# Reshaping a nanobody against a Francisella helix-turn-helix protein

Our target was a helix-turn-helix domain-containing protein from Francisella, possibly just one domain of it. The site spanned several helices and adjoining loops.

Target sequence: MTHRHLTLSNRYCIEELLKLGYSTLQISKKIGYSETTIKKELSRNSIKGKYDADTAQKLYESRRSSNNHKLSDR

Starting nanobody: QVQLQESGGGSVQAGGSLKLSCAASGRTLSDLAMGWFRQAPGQDREFVATINTYDTTNYADSVKGRFTISRDNAKNTGYLQMNSLKPEDTAVYYCAAAKYFPFDNEEEYDYWGQGTQVTVSS

The two are predicted to dock like this:
Amino acid sequence: MTHRHLTLSNRYCIEELLKLGYSTLQISKKIGYSETTIKKELSRNSIKGKYDADTAQKLYESRRSSNNHKLSDR
Amino acid sequence: QVQLQESGGGSVQAGGSLKLSCAASGRTLSDLAMGWFRQAPGQDREFVATINTYDTTNYADSVKGRFTISRDNAKNTGYLQMNSLKPEDTAVYYCAAAKYFPFDNEEEYDYWGQGTQVTVSS
Repeated sequence: MTHRHLTLSNRYCIEELLKLGYSTLQISKKIGYSETTIKKELSRNSIKGKYDADTAQKLYESRRSSNNHKLSDR
Repeated sequence: QVQLQESGGGSVQAGGSLKLSCAASGRTLSDLAMGWFRQAPGQDREFVATINTYDTTNYADSVKGRFTISRDNAKNTGYLQMNSLKPEDTAVYYCAAAKYFPFDNEEEYDYWGQGTQVTVSS
């Protein structure tokens, strides 16, 4: 595995765990990413304090396209 | 910027109840997680309760079943209903708010009130 970006499946897990009241530390342990990665995801891809996995995925994809970095292997 | 102001503190007999309020100005509370912490004399500040932006609540074990955190987004105000109060609940109570999902992690709360004293007599 040459990349380790959050997947759409990971984003659904994050959304579900937030709704259940889990902390970013607890979420990081459950999905196998650093807490810093989870905090950055929430910082960049939340809207009005809420995290929606489909919306977050679209924001992520838009940002990668804007940086001229294509997600050809998805 | 968010400014938080607690109110509703005071003295009660053991077994009594109090309801604390946390009025916010500058930003809408519905976009923030909210928490209550307390500090008794000679003790570290400890977590009491939190409510996240999905209205999911979590409580310290010492207050579960006795305390209820809530908020009224129309009034931009959070609350802590404290029932069955005990002398060990005596403390200064602080409300706090955060941009993300801090749960019980004090360091992750961005905004703090000045505190309100709660005193519970035997």

The site offered hydrophobic surface at target Leu18 and Leu42, several lysines, and accessible backbone around Gly21 and Gly49. Numbering runs sequentially along each chain, without an antibody scheme.

All structures and binding effects here are computed and would need checking by experiment. A script chose the mutations, always in the nanobody, and each mutant was compared with the baseline, the best design so far.

## p.Tyr54His + p.Phe101Tyr + p.Phe103Arg

Let's begin with three aromatics. In CDR2, Tyr54 lay against target Leu18, Lys19 and Lys50 and hydrogen-bonded to Tyr51's backbone. In CDR3, Phe101 covered target Leu18 and Leu42, and Phe103 touched Ser23.

The mutant ranked about level, so the baseline stayed. Tyr101 added a bond to target Tyr51's backbone, and Arg103 bonded to Gln26 and Gly21's backbone. However, His54 lost Leu18, nanobody Thr56 left Gly21, and nanobody Glu108 lost its salt bridge to Lys39. Gains and losses may have cancelled.

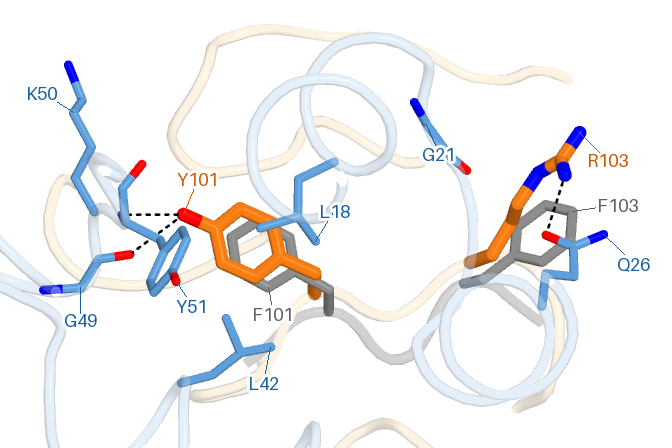
Mutations p.Phe101Tyr + p.Phe103Arg near target Leu18, Gln26 and Tyr51, with old side chains gray, new ones orange and target residues blue. In every panel, a dashed line is a polar contact in that particular model; the text follows the consensus of the predictions, so the two can differ.

## p.Asp31Lys + p.Tyr100Gly + p.Phe103Asn

Asp31, in CDR1, rested on target Lys48. Tyr100, in CDR3, touched Leu42 and hydrogen-bonded to Ser43, beside Phe103's contact with Ser23.

This was a poorer predicted binder, with no reliable placement on the target. Lysine facing lysine may have been repulsive, though losing two rings could also have mattered.

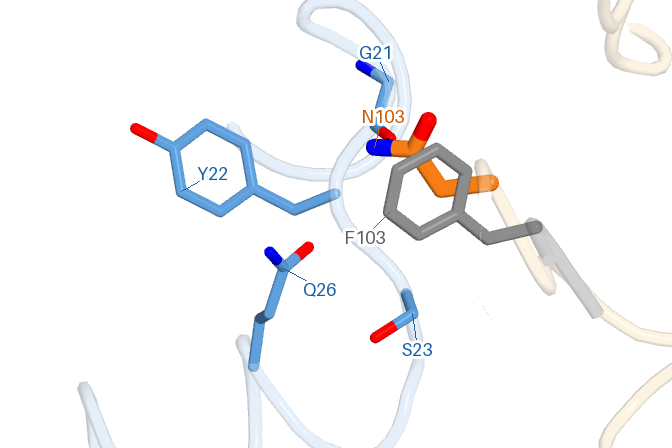
Mutation p.Phe103Asn beside target Ser23 and Gln26.

## p.Thr56Ser + p.Asn58Leu + p.Phe101Ile

In CDR2, Thr56 and Asn58 hydrogen-bonded to the backbone of target Lys19 and Gly21, respectively. Phe101 covered the two target leucines.

Together, these mutations were predicted to impair binding severely, and the pose became uncertain. Leucine's side chain cannot hydrogen-bond, making position 58 one suspect among the three.

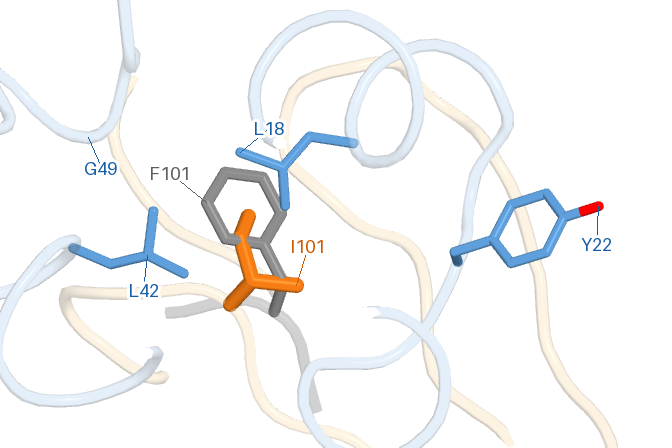
Mutation p.Phe101Ile near target Leu18 and Leu42.

## p.Tyr54His

What about histidine alone, replacing the tyrosine that spanned target Leu18, Lys19 and Lys50?

It ranked worse and gave no dependable pose. The smaller ring had lost Leu18 in the first mutant, and here, perhaps, nothing compensated.

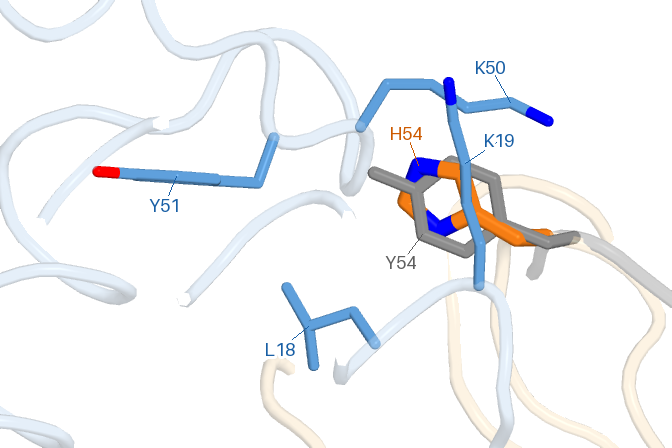
Mutation p.Tyr54His among target Leu18, Lys19, Lys50 and Tyr51.

## p.Asn52Val

Asn52, in CDR2, made a hydrogen bond to the backbone of target Leu18.

Valine gave a much poorer predicted binder, without a settled pose. Its branched, nonpolar side chain cannot serve a backbone partner, suggesting that this bond helped anchor the loop.

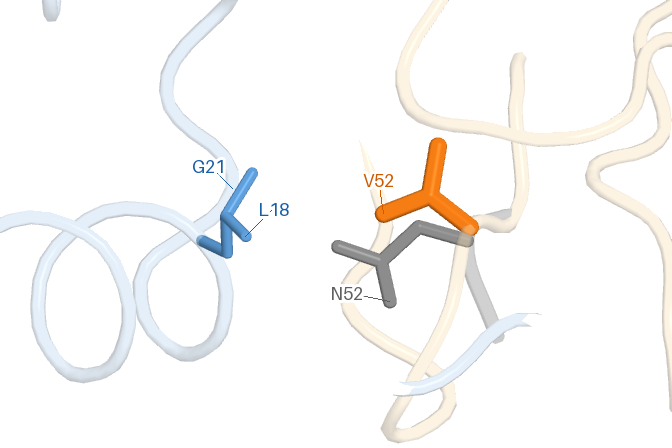
Mutation p.Asn52Val laid onto the earlier pose, near target Leu18 and Gly21.

## p.Tyr54Arg

Back at position 54, arginine replaced the ring lying against target Lys19 and Lys50.

The mutant ranked far worse, and its placement was unclear. A flexible positive side chain probably suited those lysines poorly, while also giving up ring packing.

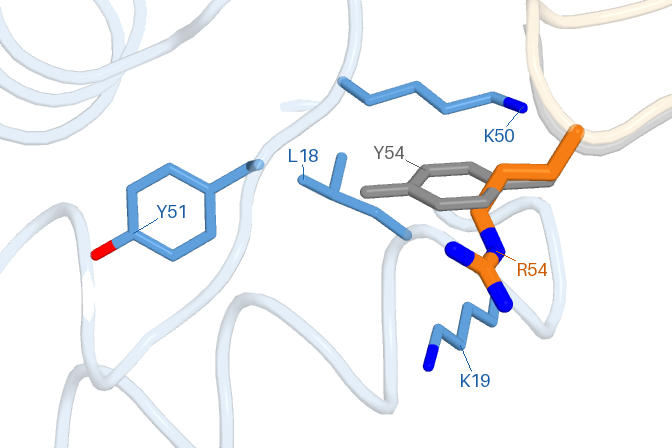
Mutation p.Tyr54Arg laid onto the earlier pose, beside target Lys19 and Lys50.

## p.Tyr54Asp + p.Phe101Gln + p.Glu108Tyr

Here the opposite charge went into position 54. Tyr54 and Phe101 had both touched target Leu18, while Glu108, in CDR3, paired with Lys39.

Predicted binding was greatly impaired, with no trustworthy pose. Any attraction between aspartate and the target lysines apparently could not offset removing two rings and a salt bridge.

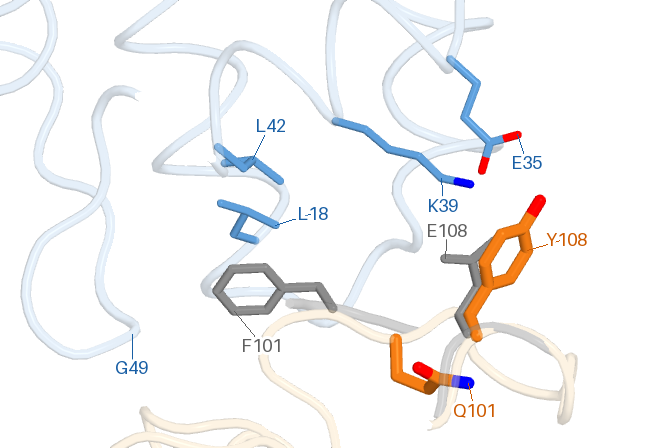
Mutations p.Phe101Gln + p.Glu108Tyr laid onto the earlier pose, near target Leu18, Lys39 and Leu42.

## p.Asp31Phe + p.Asn52Phe + p.Tyr54Trp

Large aromatics replaced Asp31, on target Lys48, and Asn52 and Tyr54, which both met Leu18.

The result ranked far below the baseline and could not be placed reliably. Crowding was plausible, as was losing the Asn52 hydrogen bond again.

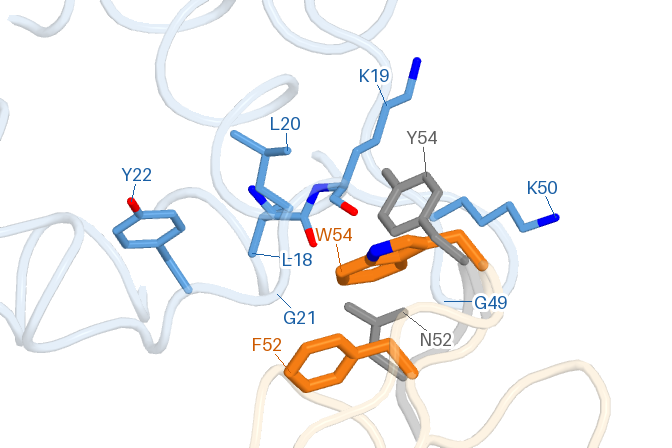
Mutations p.Asn52Phe + p.Tyr54Trp laid onto the earlier pose, near target Leu18, Lys19 and Lys50.

## p.Phe101Thr

Now a small threonine replaced the ring covering target Leu18 and Leu42.

Predicted binding was essentially unchanged, and we kept the starting design. Thr101 still touched Leu18 but not Leu42, so that second contact seemed dispensable here.

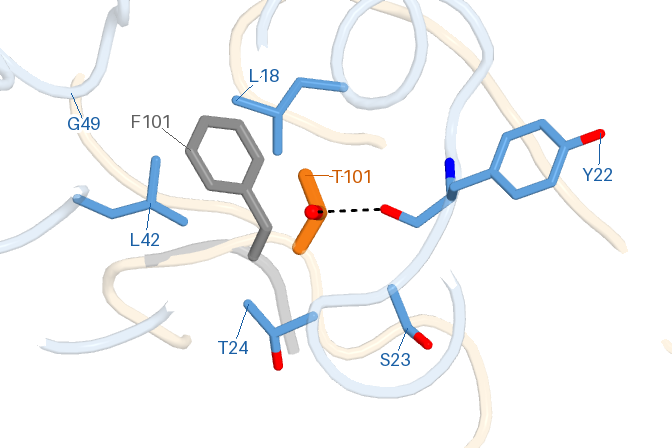
Mutation p.Phe101Thr near target Leu18 and Leu42.

## p.Tyr54His + p.Tyr100Leu + p.Phe101Tyr

Two familiar mutations, at the rings touching target Leu18, came with a replacement for Tyr100, the partner of Leu42 and Ser43.

This was a better predicted binder and became the baseline. Leu100 touched target Ser43 without a hydrogen bond, and nanobody Phe103 gained Gly21 and Tyr22, while Thr56 left Gly21. His54 again lost Leu18, but Tyr101 covered both leucines and bonded to Tyr51's backbone. That extra anchor may explain why histidine was tolerated.

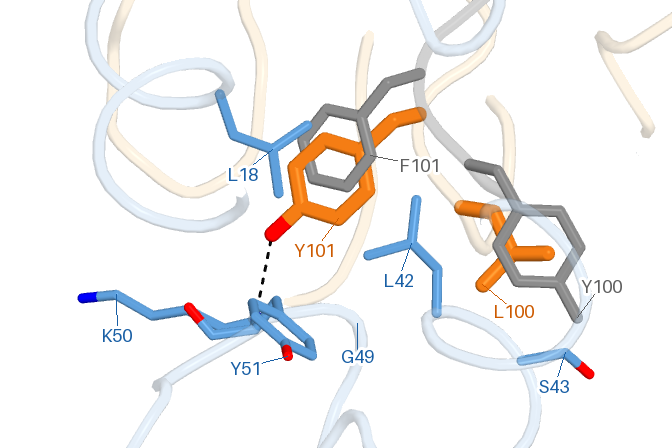
Mutations p.Tyr100Leu + p.Phe101Tyr near target Leu42, Ser43 and Tyr51.

## p.Thr56Val + p.Leu100Trp + p.Phe103Pro

Thr56 bonded to target Lys19's backbone, Leu100 touched Ser43, and Phe103 lay along Gly21, Tyr22 and Ser23.

The combination ranked much worse, leaving no convincing pose. Valine lacks threonine's hydroxyl, tryptophan adds bulk and proline constrains a loop; any of these could have been responsible.

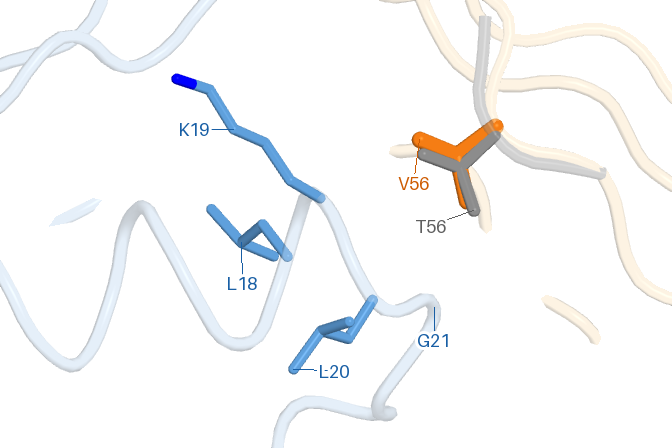
Mutation p.Thr56Val laid onto the earlier pose, beside target Lys19 and Gly21.

## p.Asp31Glu + p.Thr53Gln + p.Phe103Arg

Asp31 touched target Lys48, and Phe103 lay along Gly21 to Ser23. Thr53, in CDR2, bonded to Gly49's backbone and contacted Lys50.

These mutations were predicted to improve binding, and all three were carried forward. Glu31 kept Lys48, Gln53 kept the backbone bond, and Arg103 exchanged some packing for a hydrogen bond to target Gln26. Longer polar side chains may have suited this polar surface, although none was tested alone.

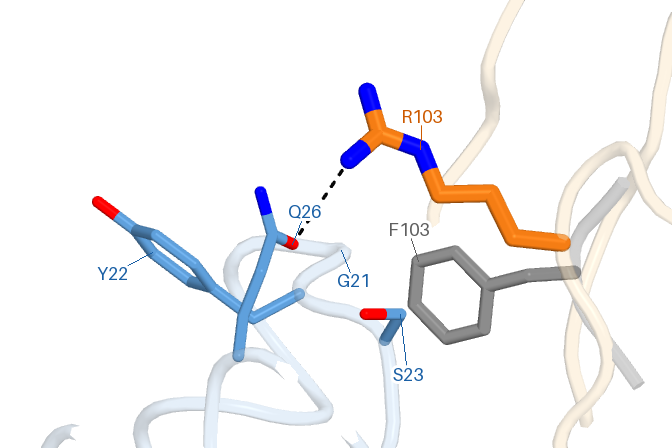
Mutation p.Phe103Arg beside target Ser23 and Gln26.

## p.Tyr101Phe

This reversion removed just the hydroxyl from Tyr101, which touched both target leucines and bonded to Tyr51's backbone.

It ranked worse. Phe101 kept the leucines but lost Tyr51, and neither a new backbone bond with target Thr24 nor extra CDR2 packing made up the difference. The hydroxyl therefore appeared to contribute in this background.

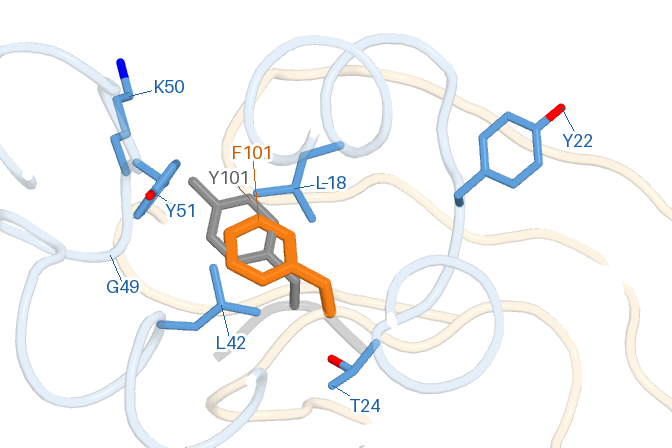
Mutation p.Tyr101Phe among target Leu18, Thr24, Leu42 and Tyr51.

## p.Leu100Thr

In the current baseline, Leu100 rested against target Leu42 and Ser43.

Threonine made a better predicted binder, which we adopted. Thr100 had no persistent target contact, but nanobody Arg103 gained a bond to target Gly21's backbone. Perhaps the smaller side chain let CDR3 settle differently.

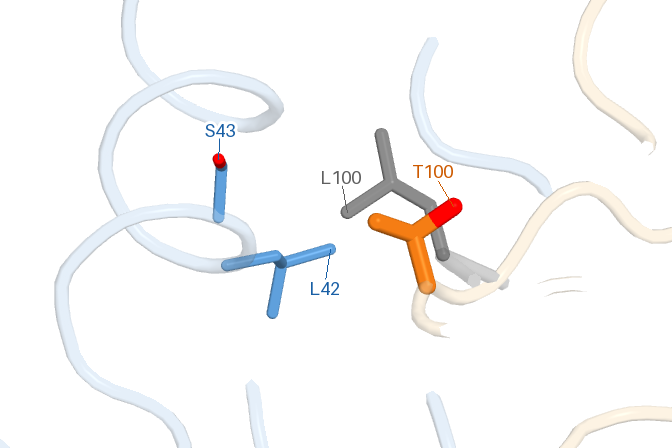
Mutation p.Leu100Thr near target Leu42 and Ser43.

## p.Gln53Thr + p.Thr57Ile + p.Asn58Tyr

All three sat in CDR2. Gln53 engaged target Gly49 and Lys50, Thr57 had no stable partner, and Asn58 bonded to Gly21's backbone.

The ranking was far worse. Thr53 preserved its contacts, Ile57 made none, Tyr58 lost the bond, and nanobody Glu108 lost target Lys39. The missing polar links were the likeliest explanation.

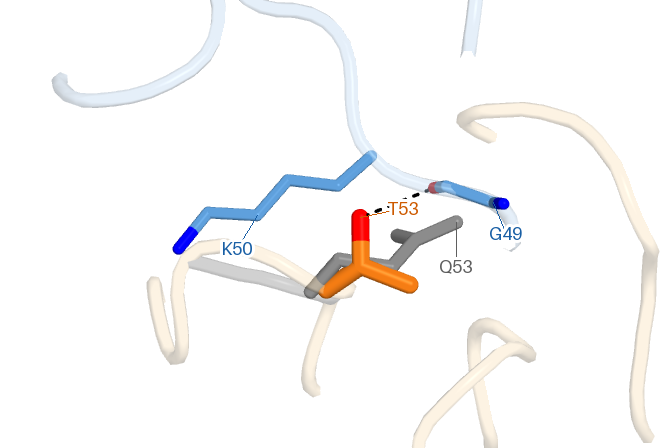
Mutation p.Gln53Thr beside target Gly49 and Lys50.

## p.Glu31Ile + p.Asn52Asp + p.Glu108Leu

Glu31 and Glu108 faced target Lys48 and Lys39, while Asn52 bonded to Leu18's backbone.

We got a far poorer predicted binder with an unresolved pose. Both lysines lost acidic neighbors, and aspartate cannot donate a hydrogen bond as asparagine does, so several causes were possible.

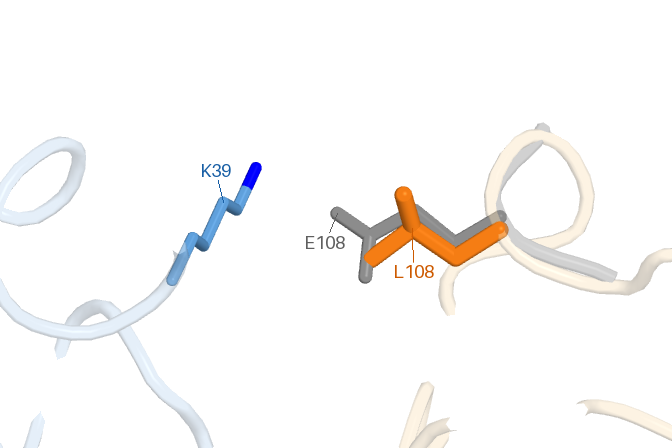
Mutation p.Glu108Leu laid onto the earlier pose, opposite target Lys39.

## p.Thr56Val + p.Tyr101Gln + p.Glu108Tyr

Thr56 and Tyr101 held the backbone of target Lys19 and Tyr51, and Glu108 paired with Lys39.

The trio was predicted to impair binding sharply, and no clear pose emerged. Removing two hydroxyls, a ring and a charge probably disturbed too many anchors at once.

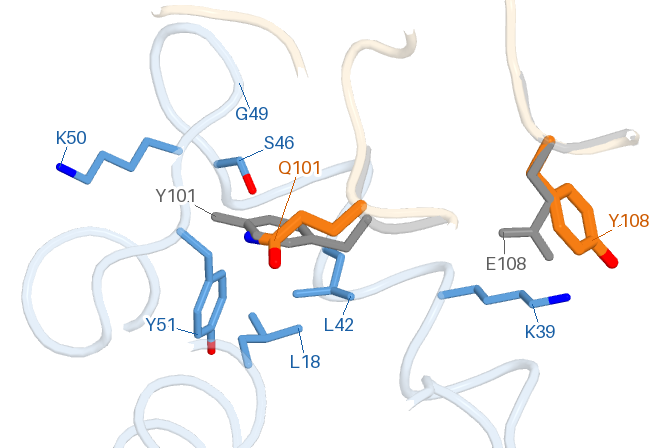
Mutations p.Tyr101Gln + p.Glu108Tyr laid onto the earlier pose, near target Lys39, Leu42 and Tyr51.

## p.Glu31Ile + p.Asn58Trp + p.Arg103Lys

Glu31 touched target Lys48. Asn58 and Arg103 both bonded to Gly21's backbone, with Arg103 also reaching Gln26.

This mutant ranked much worse and lacked a credible pose. Lysine keeps the charge but not arginine's broad hydrogen-bonding group, and tryptophan may have crowded Gly21.

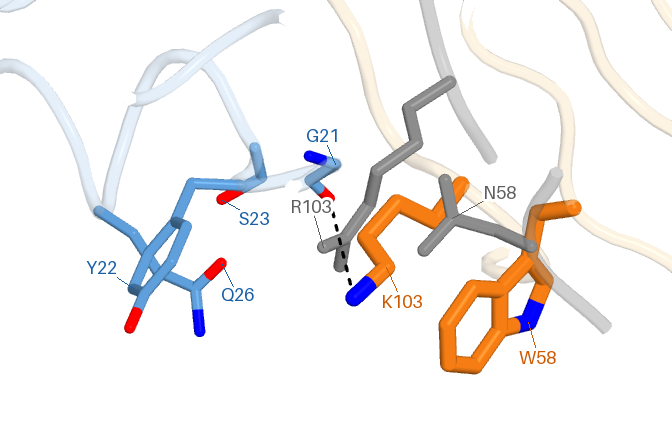
Mutations p.Asn58Trp + p.Arg103Lys near target Gly21, Ser23 and Gln26.

## p.Ala33Ser

Ala33, in CDR1, made no lasting contact with the target.

Serine left the ranking much as it was, and the baseline stood. It found no partner either, which probably explained the indifference.

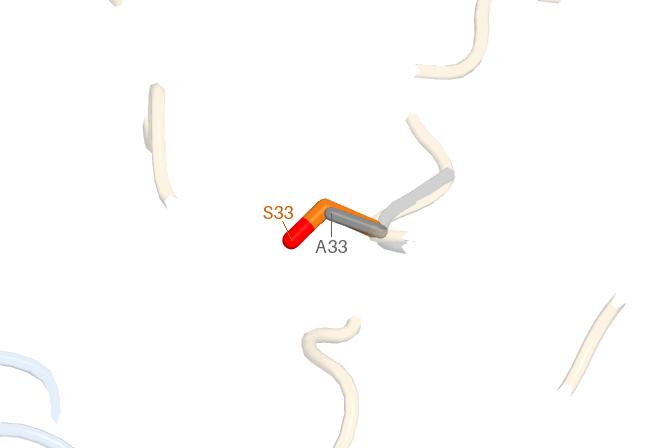
Mutation p.Ala33Ser, with no target residue close enough to draw.

## The resulting design and what the target wants

The overall best carried p.Asp31Glu + p.Thr53Gln + p.Tyr54His + p.Tyr100Thr + p.Phe101Tyr + p.Phe103Arg. It ranked far better than the start, with a confidently predicted interface.

Final nanobody: QVQLQESGGGSVQAGGSLKLSCAASGRTLSELAMGWFRQAPGQDREFVATINQHDTTNYADSVKGRFTISRDNAKNTGYLQMNSLKPEDTAVYYCAAAKTYPRDNEEEYDYWGQGTQVTVSS

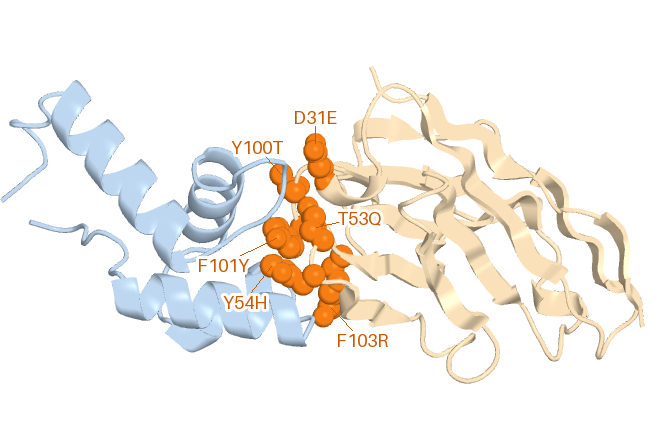
The final complex, with target pale blue, nanobody pale orange and side chains that differ from the start as orange spheres.

So what did the predictions favor? Above all, they favored polar groups meeting the target's backbone: nanobody Asn52 at Leu18, Gln53 at Gly49, Thr56 at Lys19 and Asn58 at Gly21. Position 54 suited a ring against Lys19 and Lys50, with histidine tolerated only alongside Tyr101.

In CDR3, they favored tyrosine at 101, covering target Leu18 and Leu42 while bonding to Tyr51, and a small threonine over leucine at 100. The best design also had Arg103 linking Gly21 and Gln26, and glutamates at 31 and 108 facing Lys48 and Lys39, though those three positions were never varied alone.

The clearest things to avoid were valine at 52, arginine at 54 and removing the hydroxyl from Tyr101. With less certainty, the predictions also argued against putting hydrophobic side chains at 56 and 58 or stripping the acids from the target's lysines.